# Fitting a nanobody to the helices of an Hpt domain

How does a binder grip a surface that is both oily and charged? On the Hpt domain-containing protein from Phaeodactylibacter luteus, the helices of this site set leucines and other nonpolar residues among lysines and glutamates. A nanobody has to cover the former without leaving the latter buried and unpaired.

Target sequence: MPAAKRLKPLPANCNGNITWPPKKGANKPKMSDFEHKKNVLFNLEDLAELVGGDTDMIREILALFLQETPQTLRYLNAAIEQEDYAAMYQAAHKLKSSLKLLKAEAALQLALQTEEEAKKPEERAVGKIRALARALEERTKETIGAIQQSGILQ

Starting nanobody: QVQLAESGGGLVQAGGSLRLSCAASGRLDDYLLLGWFRQAPGKERDFVAGIIVGYDATYYADSVKGRFTITRDNYKNTLYLQMDSLKPEDTAVYYCKGLRGPSGSVDSTNVWGQGTLVTVSS

Numbering runs sequentially along each chain, without an antibody scheme. All structures were computed, and each effect came from comparing predicted interfaces rather than from measurement. Every change was made to the nanobody, starting from the best design so far, called the baseline.

## L32A, L33P, S105D and D107E

In CDR1, Leu32 lay against the target's Ser97, Lys100 and Leu101, and Leu33 against its Asp46, Leu50 and Leu101. In CDR3, Ser105 made a backbone hydrogen bond to Lys100, which Asp107 grazed. With these four changed, the binder ended up with worse predicted binding.

The pose shifted, Ala32 traded its packing for a backbone bond to Lys100, and CDR3 lost bonds to the target's Lys96 and Lys100. Those losses probably mattered, though no single change could be blamed.

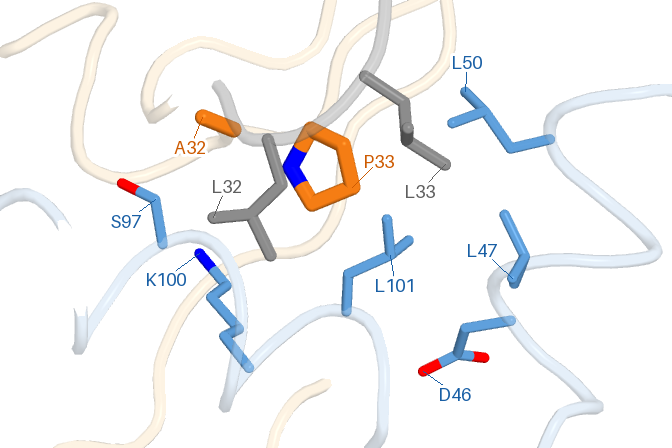
L32A and L33P near the target's Leu50, Lys100 and Leu101, with old side chains gray, new ones orange and target residues blue. Throughout, dashed lines are the polar contacts of just the one model drawn; a bond that most other predictions lack is treated as absent in the text.

## L32M, L33T, G104V and S108A

The same leucines changed alongside Gly104 and Ser108, which only brushed the target. Predicted affinity fell.

Met32 no longer reached the target's Ser97, and Thr33 kept only Leu50. The binder's Lys97 lost its salt bridge to Glu49, and its Gly101 lost a bond to Lys100. A new backbone bond from Val104 to the target's Gln109 apparently could not compensate.

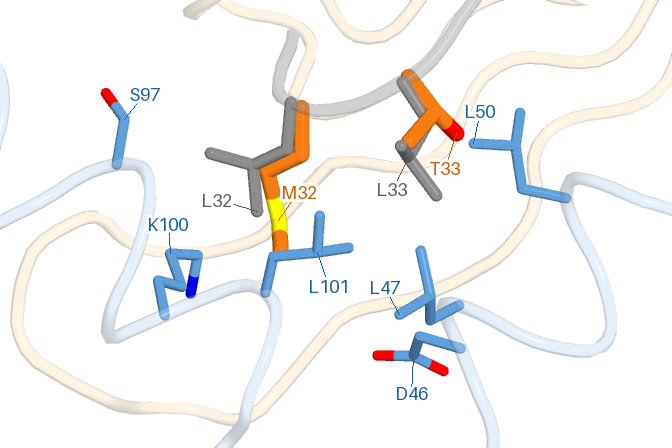
L32M and L33T beside the target's Leu50, Ser97, Lys100 and Leu101.

## A57S

Ala57 in CDR2 sat at the fringe of the target's Leu64. Set against the baseline, the serine variant was predicted to be superior, and it became the new baseline.

Ser57 touched Leu64 just as lightly, so the contacts did not explain the gain.

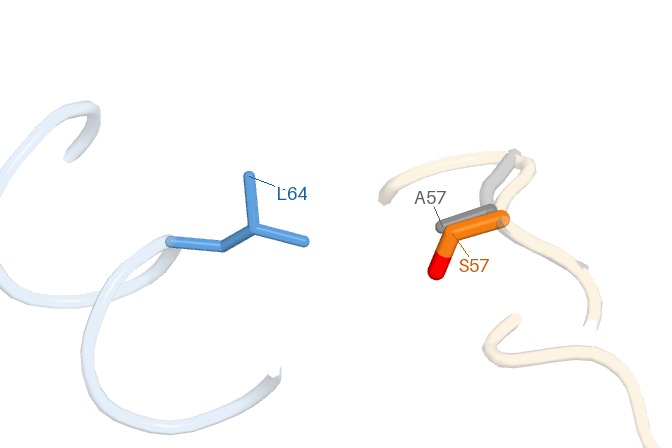
A57S next to the target's Leu64.

## L99G, D107N, S108L and N110S

In CDR3, Leu99 rested on the target's Asp46, while the other three residues skimmed its Lys100, Asp46 and Glu49. This design was predicted to bind less strongly than the baseline.

Gly99 made no lasting contact, although Leu108 took over against Asp46. Removing the leucine at 99 may have loosened the loop, but this design did not isolate that effect.

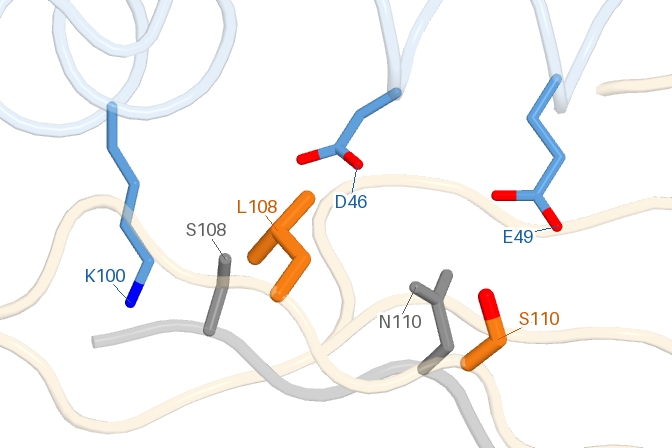
S108L and N110S near the target's Asp46, Glu49 and Lys100.

## G101D

The backbone of the binder's Gly101 hydrogen-bonded to the target's Lys100. With aspartate there, the binder ended up binding worse in the model.

Asp101 formed salt bridges with the target's Lys96 and Lys100, but the neighboring Pro102 and Ser103 lost their hydrogen bonds to those lysines. Glycine allows backbone shapes that other residues resist, and the loop's fit was probably worth more than the charge pairing.

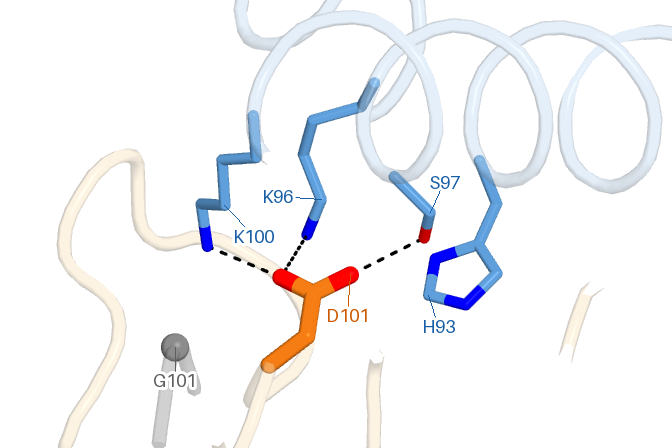
G101D among the target's His93, Lys96, Ser97 and Lys100.

## G54F

Gly54 in CDR2 had no stable contact with the target. With G54F, predicted affinity stayed about where it was, and the baseline stood.

The ring settled on the target's Ser97, Ser98 and Leu101, and the binder's Tyr55 reached Lys94, while Leu33 left Asp46. There seemed to be room for a ring, but filling it brought no clear benefit alone.

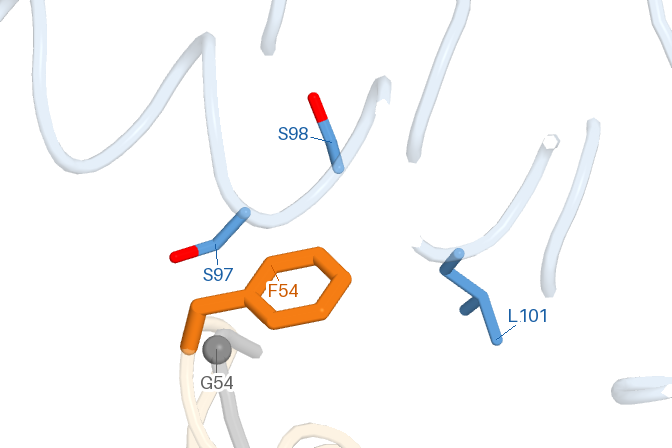
G54F beside the target's Ser97, Ser98 and Leu101.

## L33F, Y55F, S103E and S108D

Tyr55 covered the target's Leu64, Phe65 and Glu68, and Ser103 hydrogen-bonded to its Lys96. They changed together with Leu33, on Leu50 and its neighbors, and Ser108, at the edge of Asp46. Against the baseline, predicted binding was inferior.

Phe55 kept the tyrosine's packing and extended it, but neither new acid found a steady partner. The salt bridge to the target's Glu49 and Gly101's bond to Lys100 also disappeared, suggesting a disturbed CDR3.

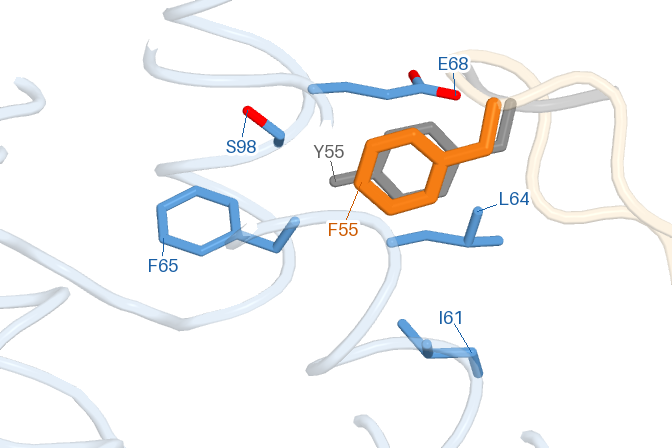
Y55F against the target's Ile61, Leu64, Phe65, Glu68 and Ser98.

## L33F

Here Leu33, which touched the target's Asp46, Leu50 and Leu101, changed alone. The variant was predicted to bind about as strongly as the baseline and was not kept.

Phe33 touched only Leu50, which the binder's Lys97 and Leu99 now met as its Phe47 withdrew. Packing seemed to be redistributed without being improved.

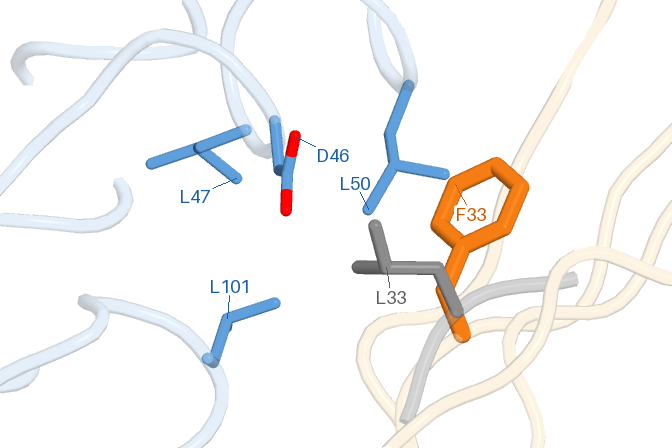
L33F near the target's Asp46, Leu47, Leu50 and Leu101.

## L99F

Leu99, resting on the target's Asp46, became phenylalanine. The binder ended up with far worse predicted binding.

Phe99 still met Asp46, while the binder's Leu33 lost it. So small a difference hardly explained the drop, though the rigid ring may have crowded its neighbors.

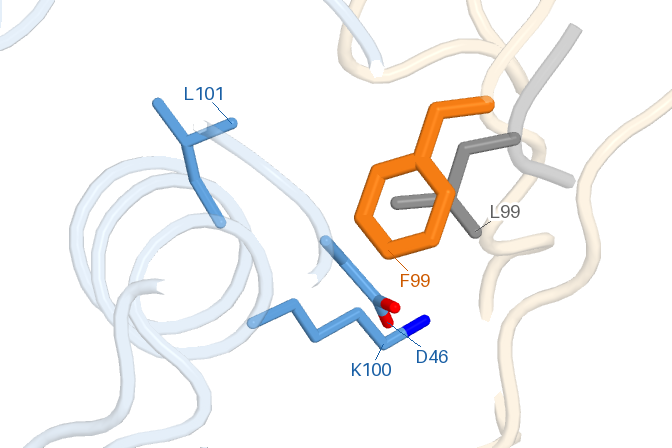
L99F near the target's Asp46, Lys100 and Leu101.

## I52V

Ile52 in CDR2 leaned on the target's Ile61. With I52V, predicted affinity rose, and this design became the baseline, carrying A57S with it.

Val52 held the same contact with one carbon fewer. The binder's Leu33 now reached the target's Leu47, and Ser103 added a backbone bond to Lys96. The trim may have let the surfaces settle closer.

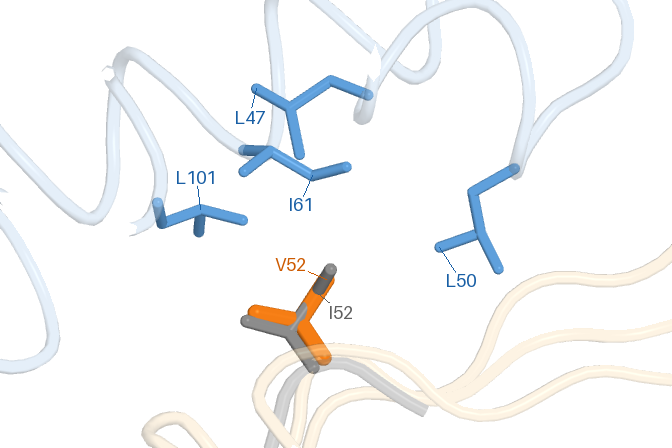
I52V with the target's Leu47, Leu50, Ile61 and Leu101.

## Y55M

Tyr55, spread over the target's Leu64, Phe65 and Glu68, became methionine. Set against the baseline, its modelled binding was inferior.

Met55 touched Ile61, Leu64 and Phe65 but not Glu68, and both contacts gained with I52V vanished. A flexible chain probably braced this patch less well than a flat ring.

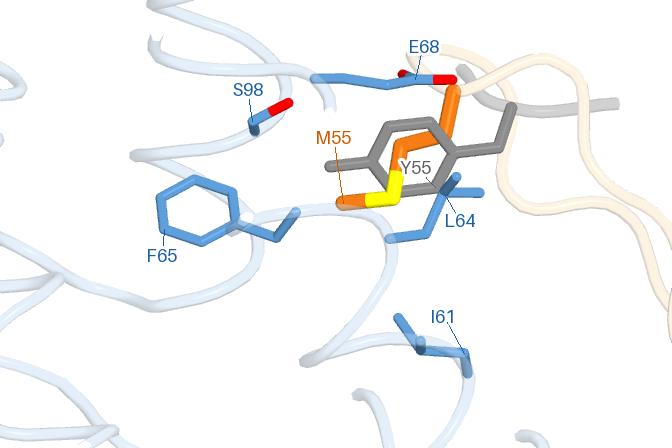
Y55M against the target's Ile61, Leu64, Phe65 and Glu68.

## S103A

Ser103 bonded to the target's Lys96 through both backbone and side chain. The alanine variant was predicted to bind about as strongly as the baseline, which stayed in place.

Ala103 merely grazed Lys96, and the binder's Val106 picked up Gln109. The serine's bonds seemed dispensable, perhaps because water serves an exposed lysine nearly as well.

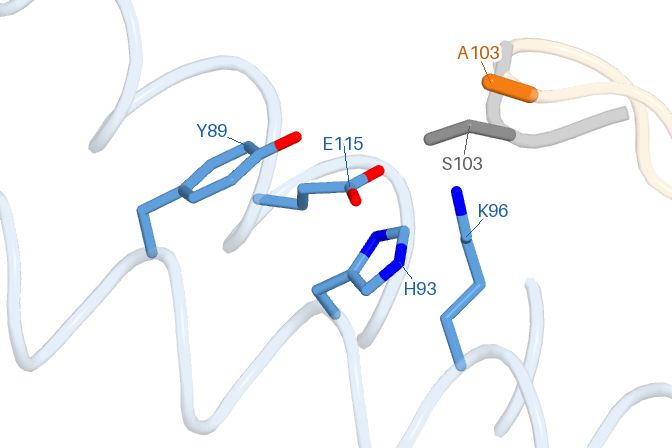
S103A near the target's Tyr89, His93, Lys96 and Glu115.

## L33R, G101N, P102Y and G104D

Leu33 sat among the target's Asp46, Leu47, Leu50 and Leu101. The binder's Gly101 and Pro102 held Lys100 through their backbones, and Gly104 brushed Lys96. After all four changes, the binder ended up binding far worse in the model.

Asn101 bonded to the target's Ser97 and Lys100, and Asp104 paired with Lys119, but Arg33 kept only Leu50. Placing a charge among leucines and replacing the loop's glycines and proline were both plausible causes.

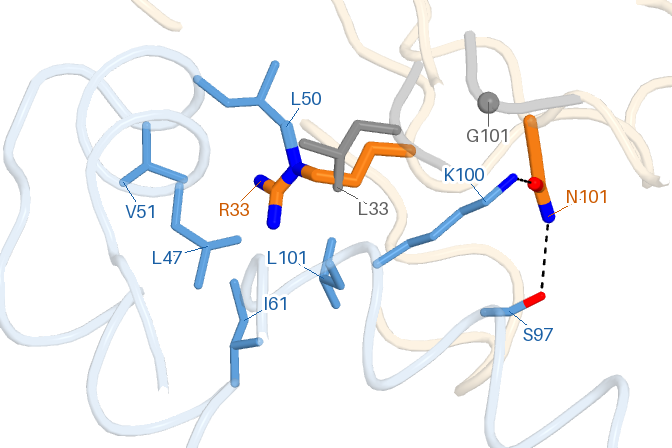
L33R and G101N near the target's Leu47, Leu50, Ser97, Lys100 and Leu101.

## G35E, G101L, S103V and V106I

The binder's Gly35 barely met the target's Leu50, its Gly101 and Ser103 bonded to Lys100 and Lys96, and its Val106 lay on Leu108. With these changes, predicted affinity fell steeply.

The model could not place this design with confidence, so its contacts could not be read. An acid near Leu50 and another replacement of Gly101 were suspects only.

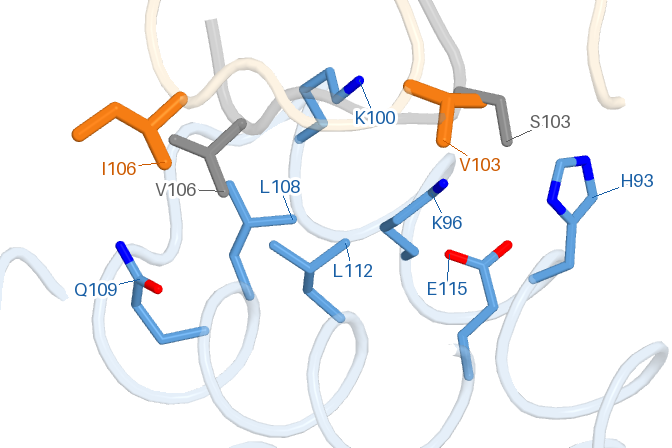
S103V and V106I, laid onto the earlier design's pose, near the target's Lys96, Leu108 and Leu112.

## L33F, G54F, S105T and V106P

Leu33 sat in the target's leucine cluster, Gly54 had no steady partner, Ser105 bonded to Lys100, and Val106 lay on Leu108. Against the baseline, predicted binding was superior, and all four changes were carried forward.

Phe33 touched Leu50, and Phe54 covered the target's Ser97, Ser98 and Leu101. Thr105 kept the backbone bond, Pro106 moved onto Leu112, and the salt bridge to Glu49 was lost. Each phenylalanine had been neutral alone on an earlier baseline, so the gain may have come from a stiffer CDR3 or from the combination.

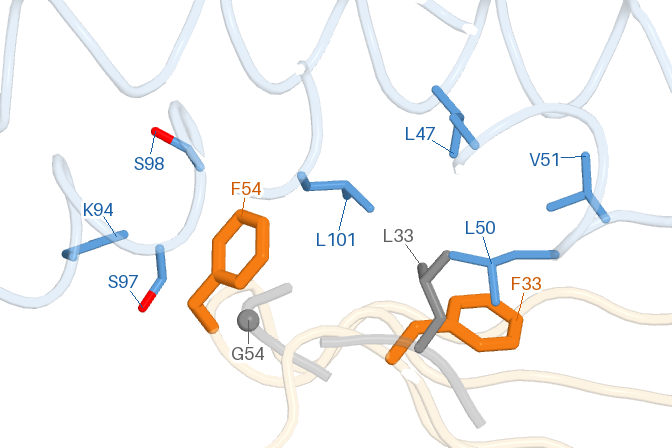
L33F and G54F with the target's Leu50, Lys94, Ser97, Ser98 and Leu101.

## D107E

Asp107 had only a glancing contact with the target's Lys100. The glutamate variant was predicted to bind about as strongly as the baseline and was set aside.

Glu107 also just grazed the lysine, so the extra reach apparently bought nothing.

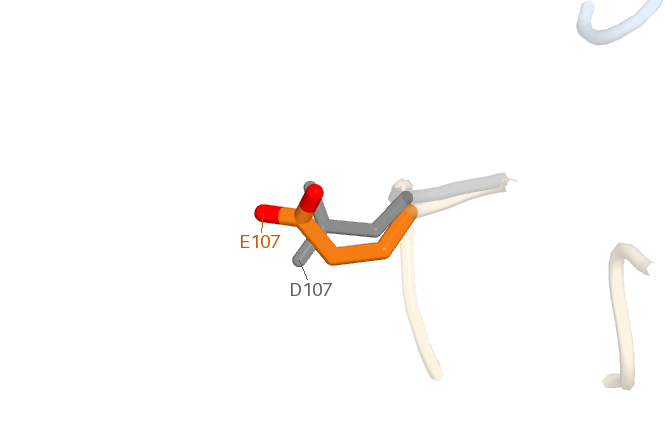
D107E, with no target residue close enough to be drawn.

## F33V

Phe33, against the target's Leu50, became valine. The binder ended up with about the same predicted binding, and phenylalanine stayed.

Val33 touched Leu50 and Leu101, and the binder's Phe47 replaced its Phe37 on Leu50. The position seemed to accept nonpolar side chains of quite different sizes.

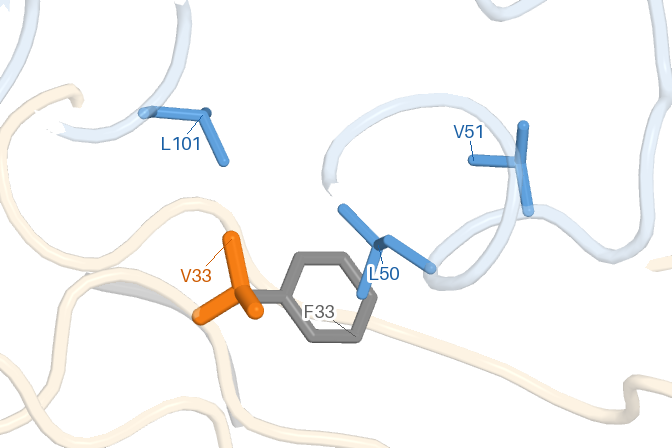
F33V near the target's Leu50, Val51 and Leu101.

## What this target wants from a binder

The best design combined L33F, I52V, G54F, A57S, S105T and V106P. Its interface was modelled with confidence, and it was predicted to bind far better than the starting nanobody.

Final nanobody: QVQLAESGGGLVQAGGSLRLSCAASGRLDDYLFLGWFRQAPGKERDFVAGIVVFYDSTYYADSVKGRFTITRDNYKNTLYLQMDSLKPEDTAVYYCKGLRGPSGTPDSTNVWGQGTLVTVSS

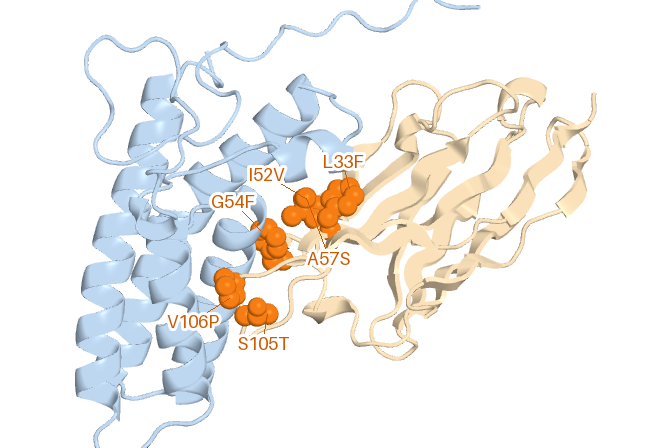
The final complex, with the target pale blue, the binder pale orange and the side chains that differ from the start as orange spheres.

The predictions favored broad nonpolar cover. The binder's Leu32 and Phe54 lay over the target's Ser97 and Leu101. Leucine, phenylalanine or valine at binder position 33 met Leu50, helped by Phe37 and Leu99. The binder's Phe47, Val52 and Tyr59 covered the patch around Met57 and Ile61, with valine preferred to isoleucine at 52. Tyrosine at 55 suited Leu64, Phe65 and Glu68 better than methionine did, and serine was preferred to alanine at 57 for no visible reason.

At the target's Lys100, the predictions favored backbone hydrogen bonds from the binder's Gly101, Pro102 and Thr105, with Pro106 nearby on Leu112. Ser103 and Asp107 each tolerated a modest substitution.

The changes to avoid were phenylalanine at 99 and, probably, any replacement of Gly101. New charges warranted caution too: every design that put one on a neutral position was predicted to bind worse, even when it gained a salt bridge, although most carried other changes as well.